# Antibody mutations against a Bradyrhizobium spike base protein

The antibody Fv described here covers a patch of loops and short strand segments, where aliphatic and aromatic side chains lie among polar and basic ones. This surface belongs to the target, a Bradyrhizobium spike base protein of the RCAP_Rcc01079 family.

Target sequence: MAPRPGAALRGDTTGIRSAAAVDISSTDATLTNITRGLYVGVSGNVVVQFSDDADSATVTLKNLVAGVWHPIQVQKIIKSGTTATDIVAGY

Starting design: VH: EVQLVESGGGLVQPGGSLRLSCAASGFSLGGQGMHWVRQAPGKGLEWVAYIAGFGVGTSYADSVKGRFTISADTSKNTAYLQMNSLRAEDTAVYYCARRSVGYDRDDDDLYALGLDYWGQGTLVTVSS VL: DIQMTQSPSSLSASVGDRVTITCRASQSTVIYVAWYQQKPGKAPKLLIYSTSRLESGVPSRFSGSRSGTDFTLTISSLQPEDFATYYCQQQYGMTLTFGQGTKVEIK

Here is the predicted structure of the unmutated complex.
Amino acid sequence: MAPRPGAALRGDTTGIRSAAAVDISSTDATLTNITRGLYVGVSGNVVVQFSDDADSATVTLKNLVAGVWHPIQVQKIIKSGTTATDIVAGY
Amino acid sequence: EVQLVESGGGLVQPGGSLRLSCAASGFSLGGQGMHWVRQAPGKGLEWVAYIAGFGVGTSYADSVKGRFTISADTSKNTAYLQMNSLRAEDTAVYYCARRSVGYDRDDDDLYALGLDYWGQGTLVTVSS
Amino acid sequence: DIQMTQSPSSLSASVGDRVTITCRASQSTVIYVAWYQQKPGKAPKLLIYSTSRLESGVPSRFSGSRSGTDFTLTISSLQPEDFATYYCQQQYGMTLTFGQGTKVEIK
């Protein structure tokens, strides 16, 4: 069975080459590139879309662990429902 | 092949300083980060410090805060533990250990993978 | 602070016995635990991660489980090479906490 695109993100974070803070204090964040990873400084949920298309479904990534790079590939982080803070995107 | 090699242990007097090194090979520290864990003779494991990849976060056990500093040099693929104001209770074998994490989006679960690779340890003895 | 209270501190068992080691977390927020085996003079070795997942190369006689705040490592049929000290470990944020260890002695 071929994996669905973006469905099962198993791997490591060795491909991340740079990091940039994500600001969702006022609005959703549309990232300039698809991330290779996400880091959170405070544990919580992160609501994402895998496309910046307005019709794309949101997905809640539950219980991201603080202080850890997660191998998550997304293009948009949604303010509403996101409870994790100090979010950093890795590319 | 993943390897972690600690160095820099030795005998030091109370109040002294040592710097431990953890050289990594077979993977890049950039995205992985590094833990230090110590074990006093005949005692259990005690977590000491952590640095996240790209230096975006550090944390320390209460017993070492203000005395120990963790750092990393990604160009040398090496993590460091600077230990100052050493005390007799800091006597231990010091391990560095790698953590990785997996995420399975289909299950909406985050998997903590534990400390999957450990170095051989380096002995620090703090004694008059 | 999260504490991991591991029991027993030591046990003695025969080859073939079923051995059970328990760690109790002080807070219900702990849902993932790792288990390590350590032989004298060696670094710890990861056995179980994410409470119940077996690390590659670890024999299937090892298993992990959770009931509430109690986490259990089971060795279904103890072998001579299983003489070791076992540790549980949890992670909260950027900190780790180990149990105090359980020494398993083969009769």
């Amino acid at each position: 069975m071929a994996p669905r695109p973006g469905a099962a993100l198993r791997g490591d974070t060795t491909g991340i080459r740079s990091a940039a803070a994500v600001d969702i204090s006022s609005t959703d964040a549309t990232l300039t590139n698809i991330t290779r990873g996400l880091y959170v400084g405070v544990s919580g949920n992160v609501v994402v879309q895998f496309s910046d298309d307005a019709d794309s479904a949101t997905v809640t990534l539950k219980n991201l662990v603080a202080g850890v790079w997660h191998p998550i590939q997304v293009q948009k982080i949604i303010k509403s429902g996101t409870t994790a803070t100090d979010i950093v995107a890795g590319y | 092949e993943v390897q972690l090699v600690e160095s820099g242990g030795g005998l030091v007097q109370p109040g002294g300083s040592l710097r431990l090194s953890c050289a990594a090979s077979g993977f890049s520290l950039g995205g992985q980060g590094m833990h230090w864990v110590r074990q006093a003779p005949g005692k259990g494991l005690e977590w000491v410090a952590y640095i996240a990849g790209f230096g975006v976060g550090t944390s320390y056990a209460d017993s070492v805060k203000g005395r120990f500093t963790i750092s990393a040099d990604t160009s040398k693929n090496t993590a460091y533990l600077q230990m100052n104001s050493l005390r007799a209770e800091d006597t231990a074998v010091y391990y560095c250990a790698r953590r990785s994490v997996g995420y399975d989006r289909d299950d909406d679960d985050l998997y903590a993978l534990g400390l999957d690779y450990w170095g051989q340890g380096t002995l620090v003895t703090v004694s008059s | 602070d999260i504490q991991m209270t591991q029991s027993p501190s030591s046990l003695s068992a025969s080859v073939g016995d079923r051995v059970t080691i328990t760690c109790r977390a002080s807070q219900s927020t702990v849902i993932y635990v790792a288990w390590y085996q350590q032989k004298p003079g060696k670094a710890p070795k990861l056995l179980i991660y994410s409470t119940s997942r077996l690390e590659s190369g670890v024999p299937s006689r090892f298993s992990g489980s959770r009931s509430g705040t109690d986490f259990t490592l089971t060795i279904s049929s103890l072998q001579p090479e299983d003489f070791a000290t076992y540790y549980c470990q949890q992670q909260y944020g950027m900190t780790l906490t180990f149990g105090q260890g359980t020494k398993v002695e083969i009769k």

All structures, and all verdicts on whether a mutation strengthens, weakens or preserves binding, come from computation rather than experiment. Antibody residues are marked VH or VL and numbered sequentially along each chain. Each mutant is made from and compared with the parent sequence, the best design up to that point.

## Mutant 1

VH Gly31 to Asp in CDR-H1 is combined with VH Leu110 to Phe in CDR-H3. The modelled interface improves, and this becomes the parent sequence.

The starting design cannot be placed reliably on the target, but the mutant can. VH Phe110 rests against target Leu64, His70 and Ile72, a largely nonpolar patch suited to an aromatic ring, and forms a main-chain hydrogen bond with target Lys62. VH Asp31 hydrogen-bonds to target Thr14, although it lies near the like charge of target Asp12. This comparison cannot divide the credit between the mutations.

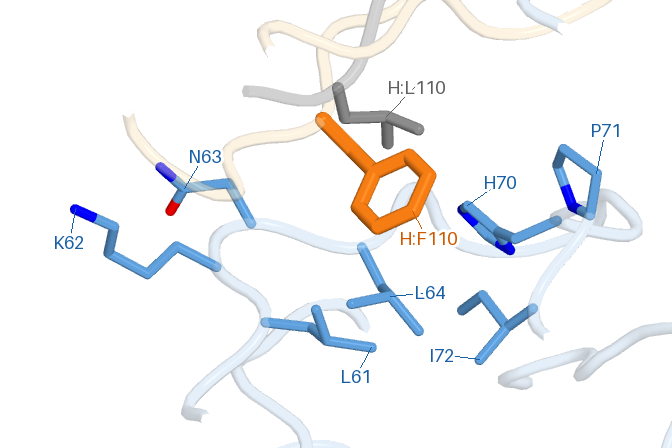
VH Leu110 (gray) to Phe (orange), with target residues including Leu64, His70 and Ile72 in blue. In every panel, a dashed line is a polar contact in that particular model; some don't hold up in repeat predictions, and the text doesn't count them.

## Mutant 2

VH Arg105 to Ile, in CDR-H3, is predicted to be harmless but brings no gain, so the parent sequence stays. The arginine lies against target Arg4, positive charge beside positive charge. Isoleucine removes that repulsion along with most of the contact, and VH Asp31 loses its packing against target Thr14. These effects may cancel.

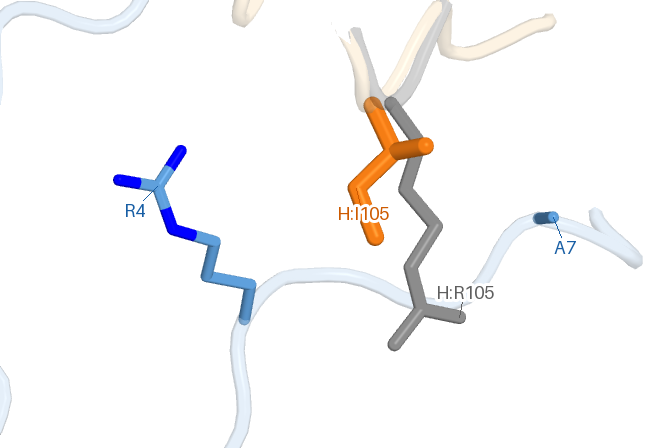
VH Arg105 to Ile, with target Arg4 and Ala7.

## Mutant 3

With VL Tyr32 to Asp in CDR-L1, the design performs about the same in silico, and the mutation is not kept. Neither side chain makes a lasting contact with the target here, which probably explains the tolerance.

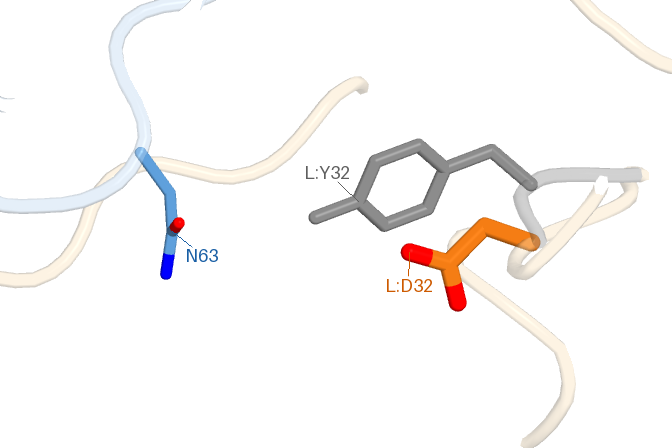
VL Tyr32 to Asp, with target Asn63.

## Mutant 4

VH Gly57 to Tyr in CDR-H2 comes with VH Ala112 to Val in CDR-H3. The modelled interface deteriorates sharply, and both are dropped. In the parent sequence, VH Gly57 grazes target Tyr39 and VH Ala112 grazes target Val65, whereas the mutant has no dependable binding geometry. One or both sites may lack room for a larger residue.

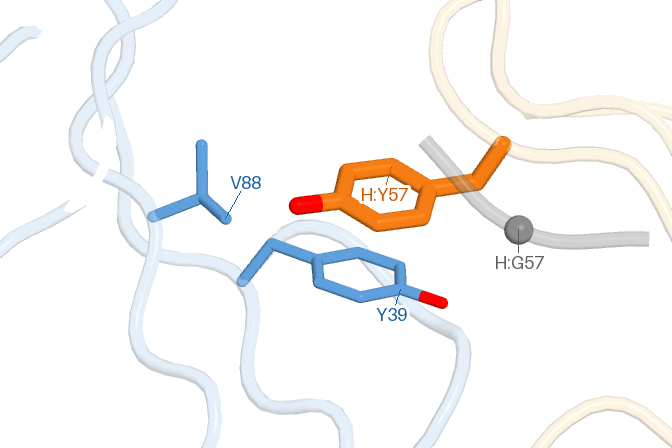
VH Gly57 to Tyr, with target Tyr39 and Val88.

## Mutant 5

VH Tyr111 to Pro, in CDR-H3, is predicted to be very harmful and is discarded. The tyrosine only brushes target Val65, so lost contact hardly explains why the antibody's placement becomes uncertain. Proline restricts the backbone and may distort the loop beside VH Phe110.

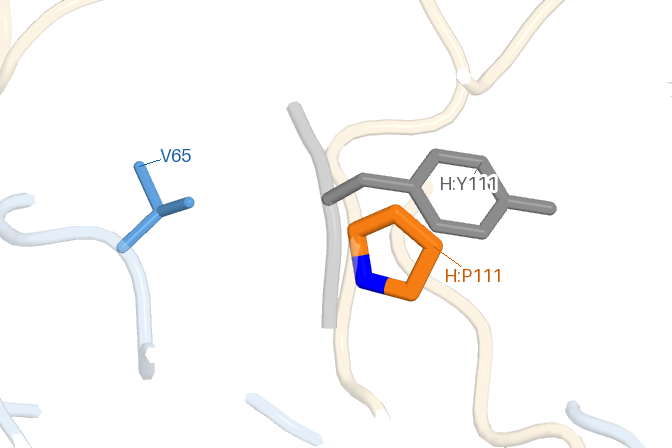
VH Tyr111 to Pro, with target Val65.

## Mutant 6

This mutant pairs VH Phe27 to Leu in CDR-H1 with VH Phe110 to Leu in CDR-H3. It underperforms in silico and is set aside.

No well-defined complex emerges. VH Phe27 has only marginal contact with target Asp12 in the parent sequence, while VH Phe110 sits against target Leu64, His70 and Ile72. That makes position 110 the likelier cause, although VH Phe27 could also support the shape of its own loop.

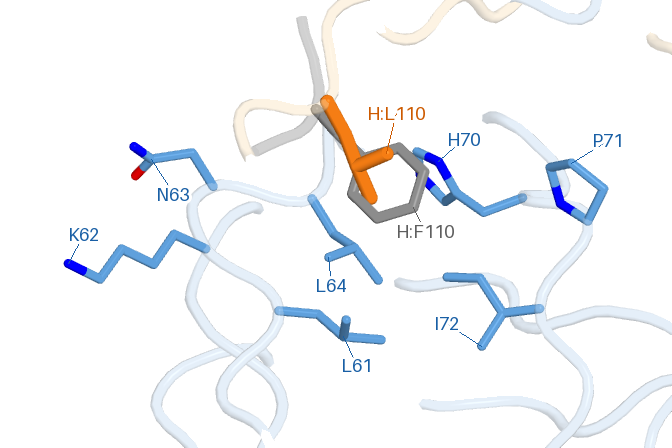
VH Phe110 to Leu, with target Leu61 through Leu64 and His70 through Ile72.

## Mutant 7

With VH Asp109 to Glu in CDR-H3, the antibody is predicted to bind more tightly, and the mutation is carried forward.

Aspartate hydrogen-bonds to target Asn63, whereas glutamate lies along target Lys62 and Asn63. VH Phe110 gains a backbone hydrogen bond to that asparagine, while VH Arg99 loses its packing against target Val68. The extra methylene may let the loop settle more closely along this stretch without changing its charge.

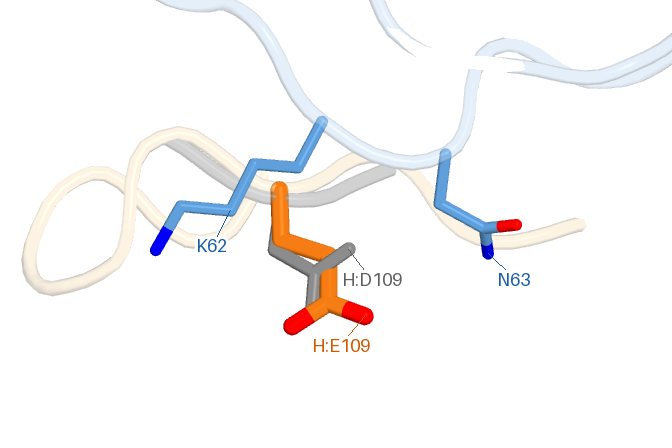
VH Asp109 to Glu, with target Lys62 and Asn63.

## Mutant 8

VH Gly102 to Phe, in CDR-H3, is predicted to be harmful and is not kept. Like glycine, the ring only skims target Leu9, and elsewhere VH Asp31 gains a hydrogen bond to the backbone of target Ile16. The contacts do not explain the decline, but the loop may need glycine's flexibility.

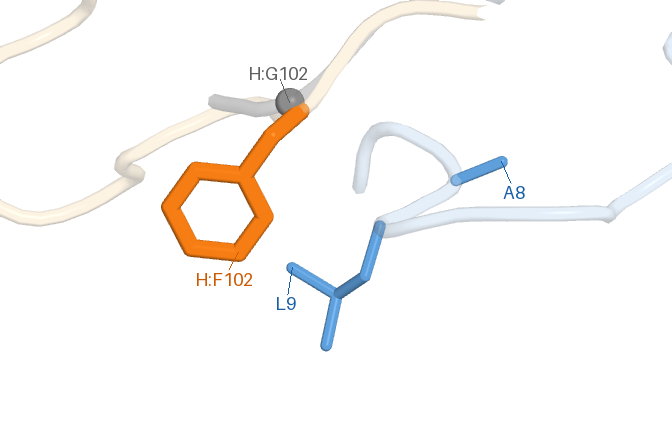
VH Gly102 to Phe, with target Ala8 and Leu9.

## Mutant 9

VH Asp107 to Phe and VH Leu113 to Arg, both in CDR-H3, leave predicted binding about the same, and the parent sequence stands.

The backbone hydrogen bond from VH position 107 to target Lys62 survives the change of side chain. VH Arg113 gives up leucine's packing against target Arg10, perhaps through charge repulsion. New contacts may compensate, as VH Tyr103 meets target Pro5 and VH Asp31 hydrogen-bonds to the backbone of target Ile16.

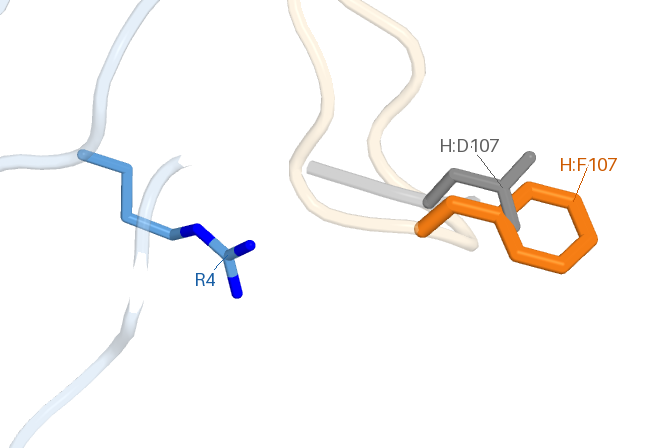
VH Asp107 to Phe, with target Arg4.

## Mutant 10

VH Ala52 to Leu, in CDR-H2, outperforms the parent sequence in silico and is adopted.

Alanine reaches only target Tyr39, while leucine extends to target Val68 and Trp69 as well, probably filling this hydrophobic surface better. A backbone hydrogen bond to target Trp69 passes from VH Gly53 to VH Gly30. VH Asp31 also bonds to the backbone of target Ile16, and VH Arg99 again rests against target Val68.

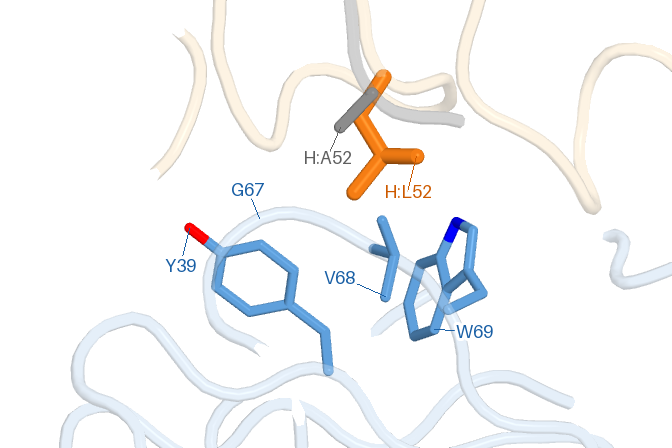
VH Ala52 to Leu, with target Tyr39, Gly67, Val68 and Trp69.

## Mutant 11

With VL Gly93 to Tyr in CDR-L3, the antibody is predicted to bind far more weakly, so glycine stays. The glycine lightly touches target Ala66, and with tyrosine the complex is no longer reliably modelled. The ring may crowd this target loop or alter the shape of CDR-L3.

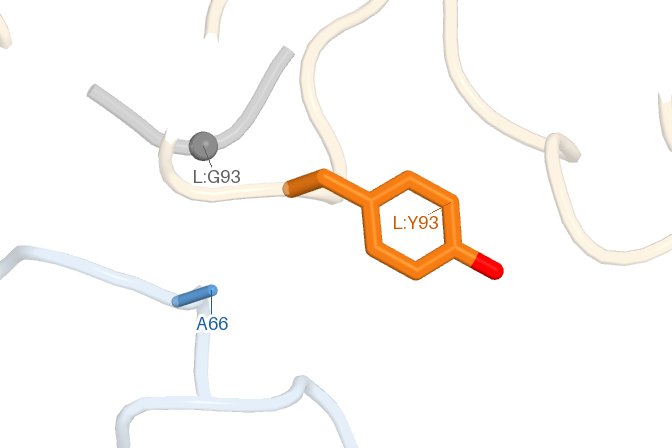
VL Gly93 to Tyr, with target Ala66.

## Mutant 12

VH Asp31 to Val in CDR-H1 accompanies VH Phe54 to Tyr in CDR-H2. The pair is predicted to be very harmful and is dropped.

In the parent sequence, VH Asp31 touches target Thr14 and hydrogen-bonds to the backbone of target Gly15 and Ile16, while VH Phe54 lies against target Ile16 and Arg17. The mutant finds no convincing position. Valine's side chain cannot make those bonds, and tyrosine adds a hydroxyl at a packing site, so either could be responsible.

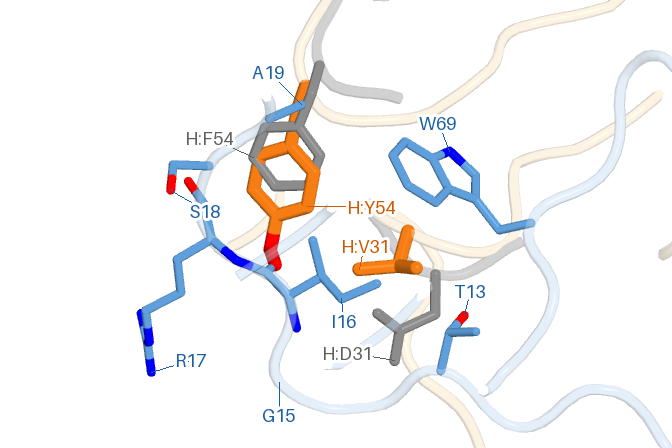
VH Asp31 to Val and VH Phe54 to Tyr, with target Thr13, Gly15 through Ala19, and Trp69.

## Mutant 13

VH Gly26 to Tyr and VH Gln32 to Tyr are made together in CDR-H1. The modelled interface improves, and both enter the parent sequence.

VH position 26 has no stable target contact before or after. VH Tyr32 keeps glutamine's faint contact with target Trp69 but not those with target Gly11 and Asp12. The benefit therefore seems indirect: VH Asp31 gains a salt bridge with target Arg36, and VH Phe54 spreads onto target Ser18 and Ala19.

These gains apparently outweigh the loss of the VH Asp31 bond to target Gly15, and of packing by VH Val56 against target Tyr39 and VH Leu113 against target Arg10. Neither tyrosine can be credited alone.

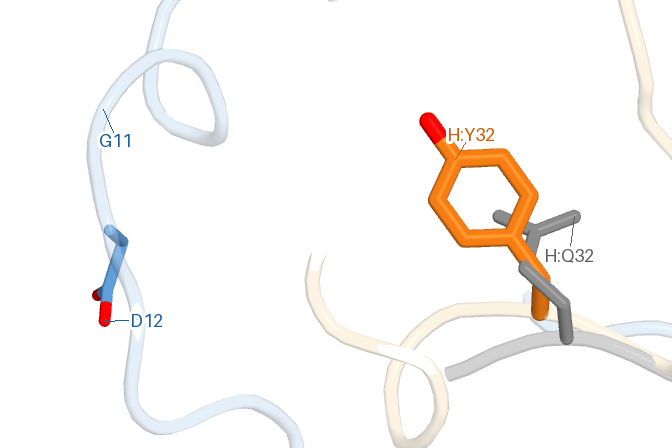
VH Gln32 to Tyr, with target Gly11 and Asp12.

## Mutant 14

VL Tyr32 to Ile, in CDR-L1, is predicted to be harmless, without a gain that would change the parent sequence. The tyrosine now hydrogen-bonds to target Asn63, and isoleucine makes no persistent contact. The bond thus seems dispensable, in keeping with the earlier tolerance of aspartate.

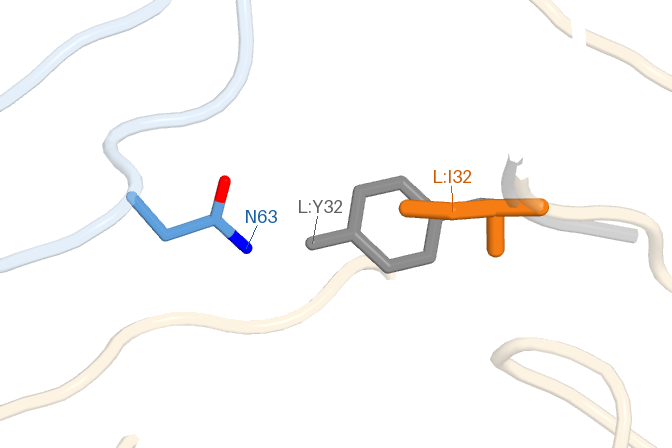
VL Tyr32 to Ile, with target Asn63.

## Mutant 15

VH Val56 to Pro, in CDR-H2, underperforms in silico and is not retained.

Valine leans on target Trp69, while proline meets target Tyr39 instead. VH Phe54 gains a backbone hydrogen bond to target Trp69 but loses its packing against target Ala19. The salt bridge from VH Asp31 to target Arg36 disappears, as does the packing of VH Phe110 against target Pro5. Such scattered losses suggest that a reshaped loop shifts the whole antibody.

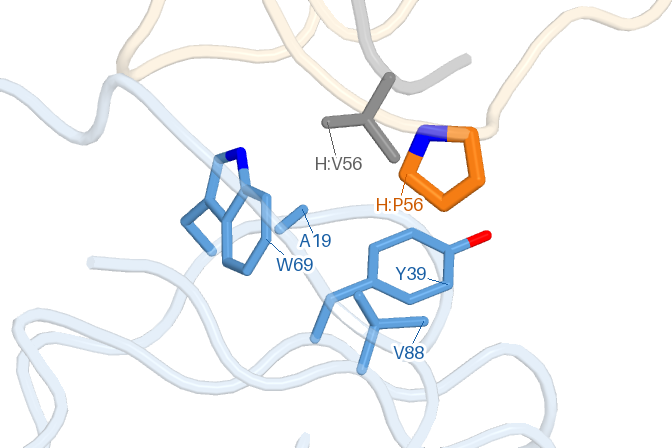
VH Val56 to Pro, with target Ala19, Tyr39, Trp69 and Val88.

## Mutant 16

VH Phe110 to Leu is now made alone. The modelled interface deteriorates severely, and phenylalanine stays.

In the parent sequence, this CDR-H3 residue nestles among target Pro5, Leu61, Leu64, His70 and Ile72, with backbone hydrogen bonds to target Lys62 and Asn63. With leucine, the antibody has no trustworthy placement, as in the starting design and mutant 6. Hydrophobicity alone appears insufficient, and the site probably needs the broad, flat ring.

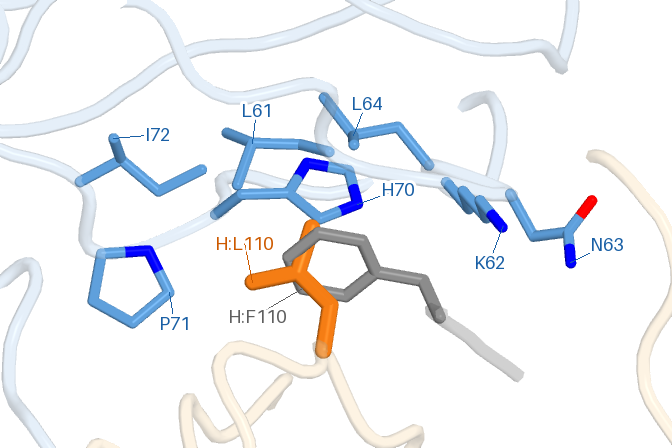
VH Phe110 to Leu, with target residues including Leu61, Leu64, His70 and Ile72.

## Mutant 17

With VH Phe54 to Tyr alone in CDR-H2, the antibody is predicted to bind much more weakly, and the mutation is rejected.

Tyrosine stays against target Ile16 and Arg17 but loses target Ser18 and Ala19. The VH Asp31 salt bridge and the contact of VH Phe110 with target Pro5 also go. New contacts, from VH Asp31 to target Thr13 and from VH Tyr50 and VL Met94 to target Gly67, do not compensate. The hydroxyl seems to fit poorly, which could also account for mutant 12 and leaves the effect of VH Val31 unresolved.

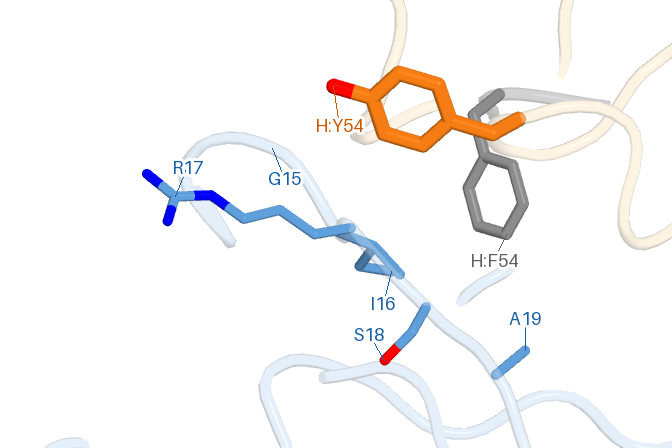
VH Phe54 to Tyr, with target Gly15 through Ala19.

## Mutant 18

VH Tyr103 to Arg in CDR-H3 is combined with VL Met94 to Tyr in CDR-L3. The mutant greatly underperforms in silico and is discarded.

VH Tyr103 covers target Pro5 and VL Met94 contacts target Tyr39 in the parent sequence, but the mutant's binding mode is uncertain. Arginine may be a poor substitute for a ring against proline, or tyrosine may be too bulky to replace flexible methionine. The effects cannot be separated.

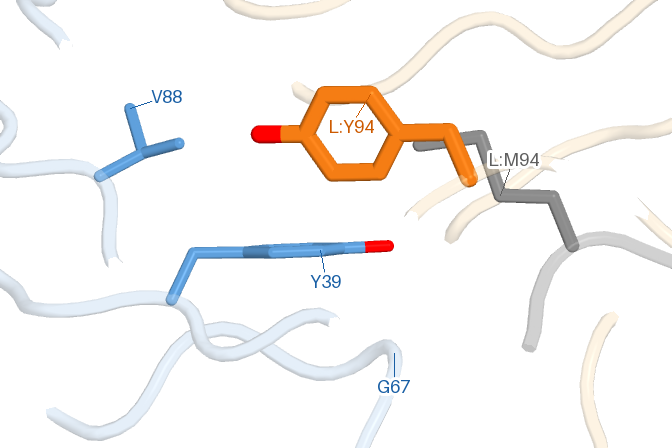
VL Met94 to Tyr, with target Tyr39, Gly67 and Val88.

## The resulting design

Mutant 13 is the best overall and far outperforms the starting design in silico. It carries VH Gly26 to Tyr, Gly31 to Asp, Gln32 to Tyr, Ala52 to Leu, Asp109 to Glu and Leu110 to Phe, with VL unchanged.

Final design: VH: EVQLVESGGGLVQPGGSLRLSCAASYFSLGDYGMHWVRQAPGKGLEWVAYILGFGVGTSYADSVKGRFTISADTSKNTAYLQMNSLRAEDTAVYYCARRSVGYDRDDDEFYALGLDYWGQGTLVTVSS VL: DIQMTQSPSSLSASVGDRVTITCRASQSTVIYVAWYQQKPGKAPKLLIYSTSRLESGVPSRFSGSRSGTDFTLTISSLQPEDFATYYCQQQYGMTLTFGQGTKVEIK

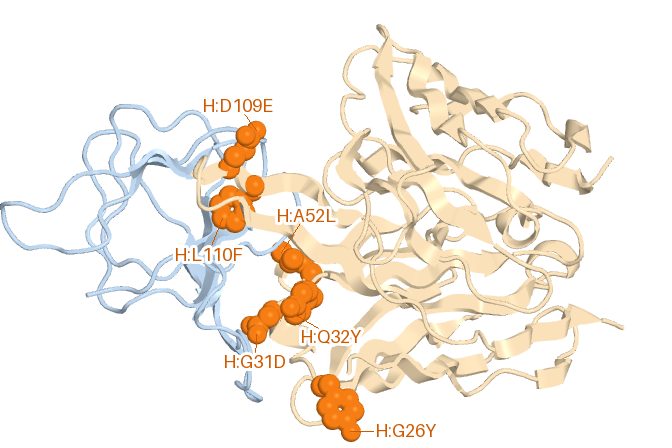
The final complex, with the target in pale blue, the antibody in pale orange and side chains that differ from the start as orange spheres.

## What this target wants from a binder

The predictions favor phenylalanine at VH 110, against target Leu64, His70 and Ile72, and at VH 54, along target Ile16 through Ala19. They prefer leucine to alanine at VH 52, covering target Tyr39, Val68 and Trp69. They also prefer glutamate to aspartate at VH 109, where the CDR-H3 backbone bonds to target Lys62 and Asn63. Aspartate at VH 31 suits target Arg36 and the backbone of target Ile16, although neither it nor the tyrosines at VH 26 and 32 are tested alone. VL 32 and VH 105 tolerate the replacements tried, as do VH 107 and 113 when changed together.

The predictions disfavor even close substitutes for the key rings, namely leucine at VH 110 and tyrosine at VH 54. They also argue against proline at VH 56 or 111, and against bulky aromatics in place of VH Gly102 or VL Gly93.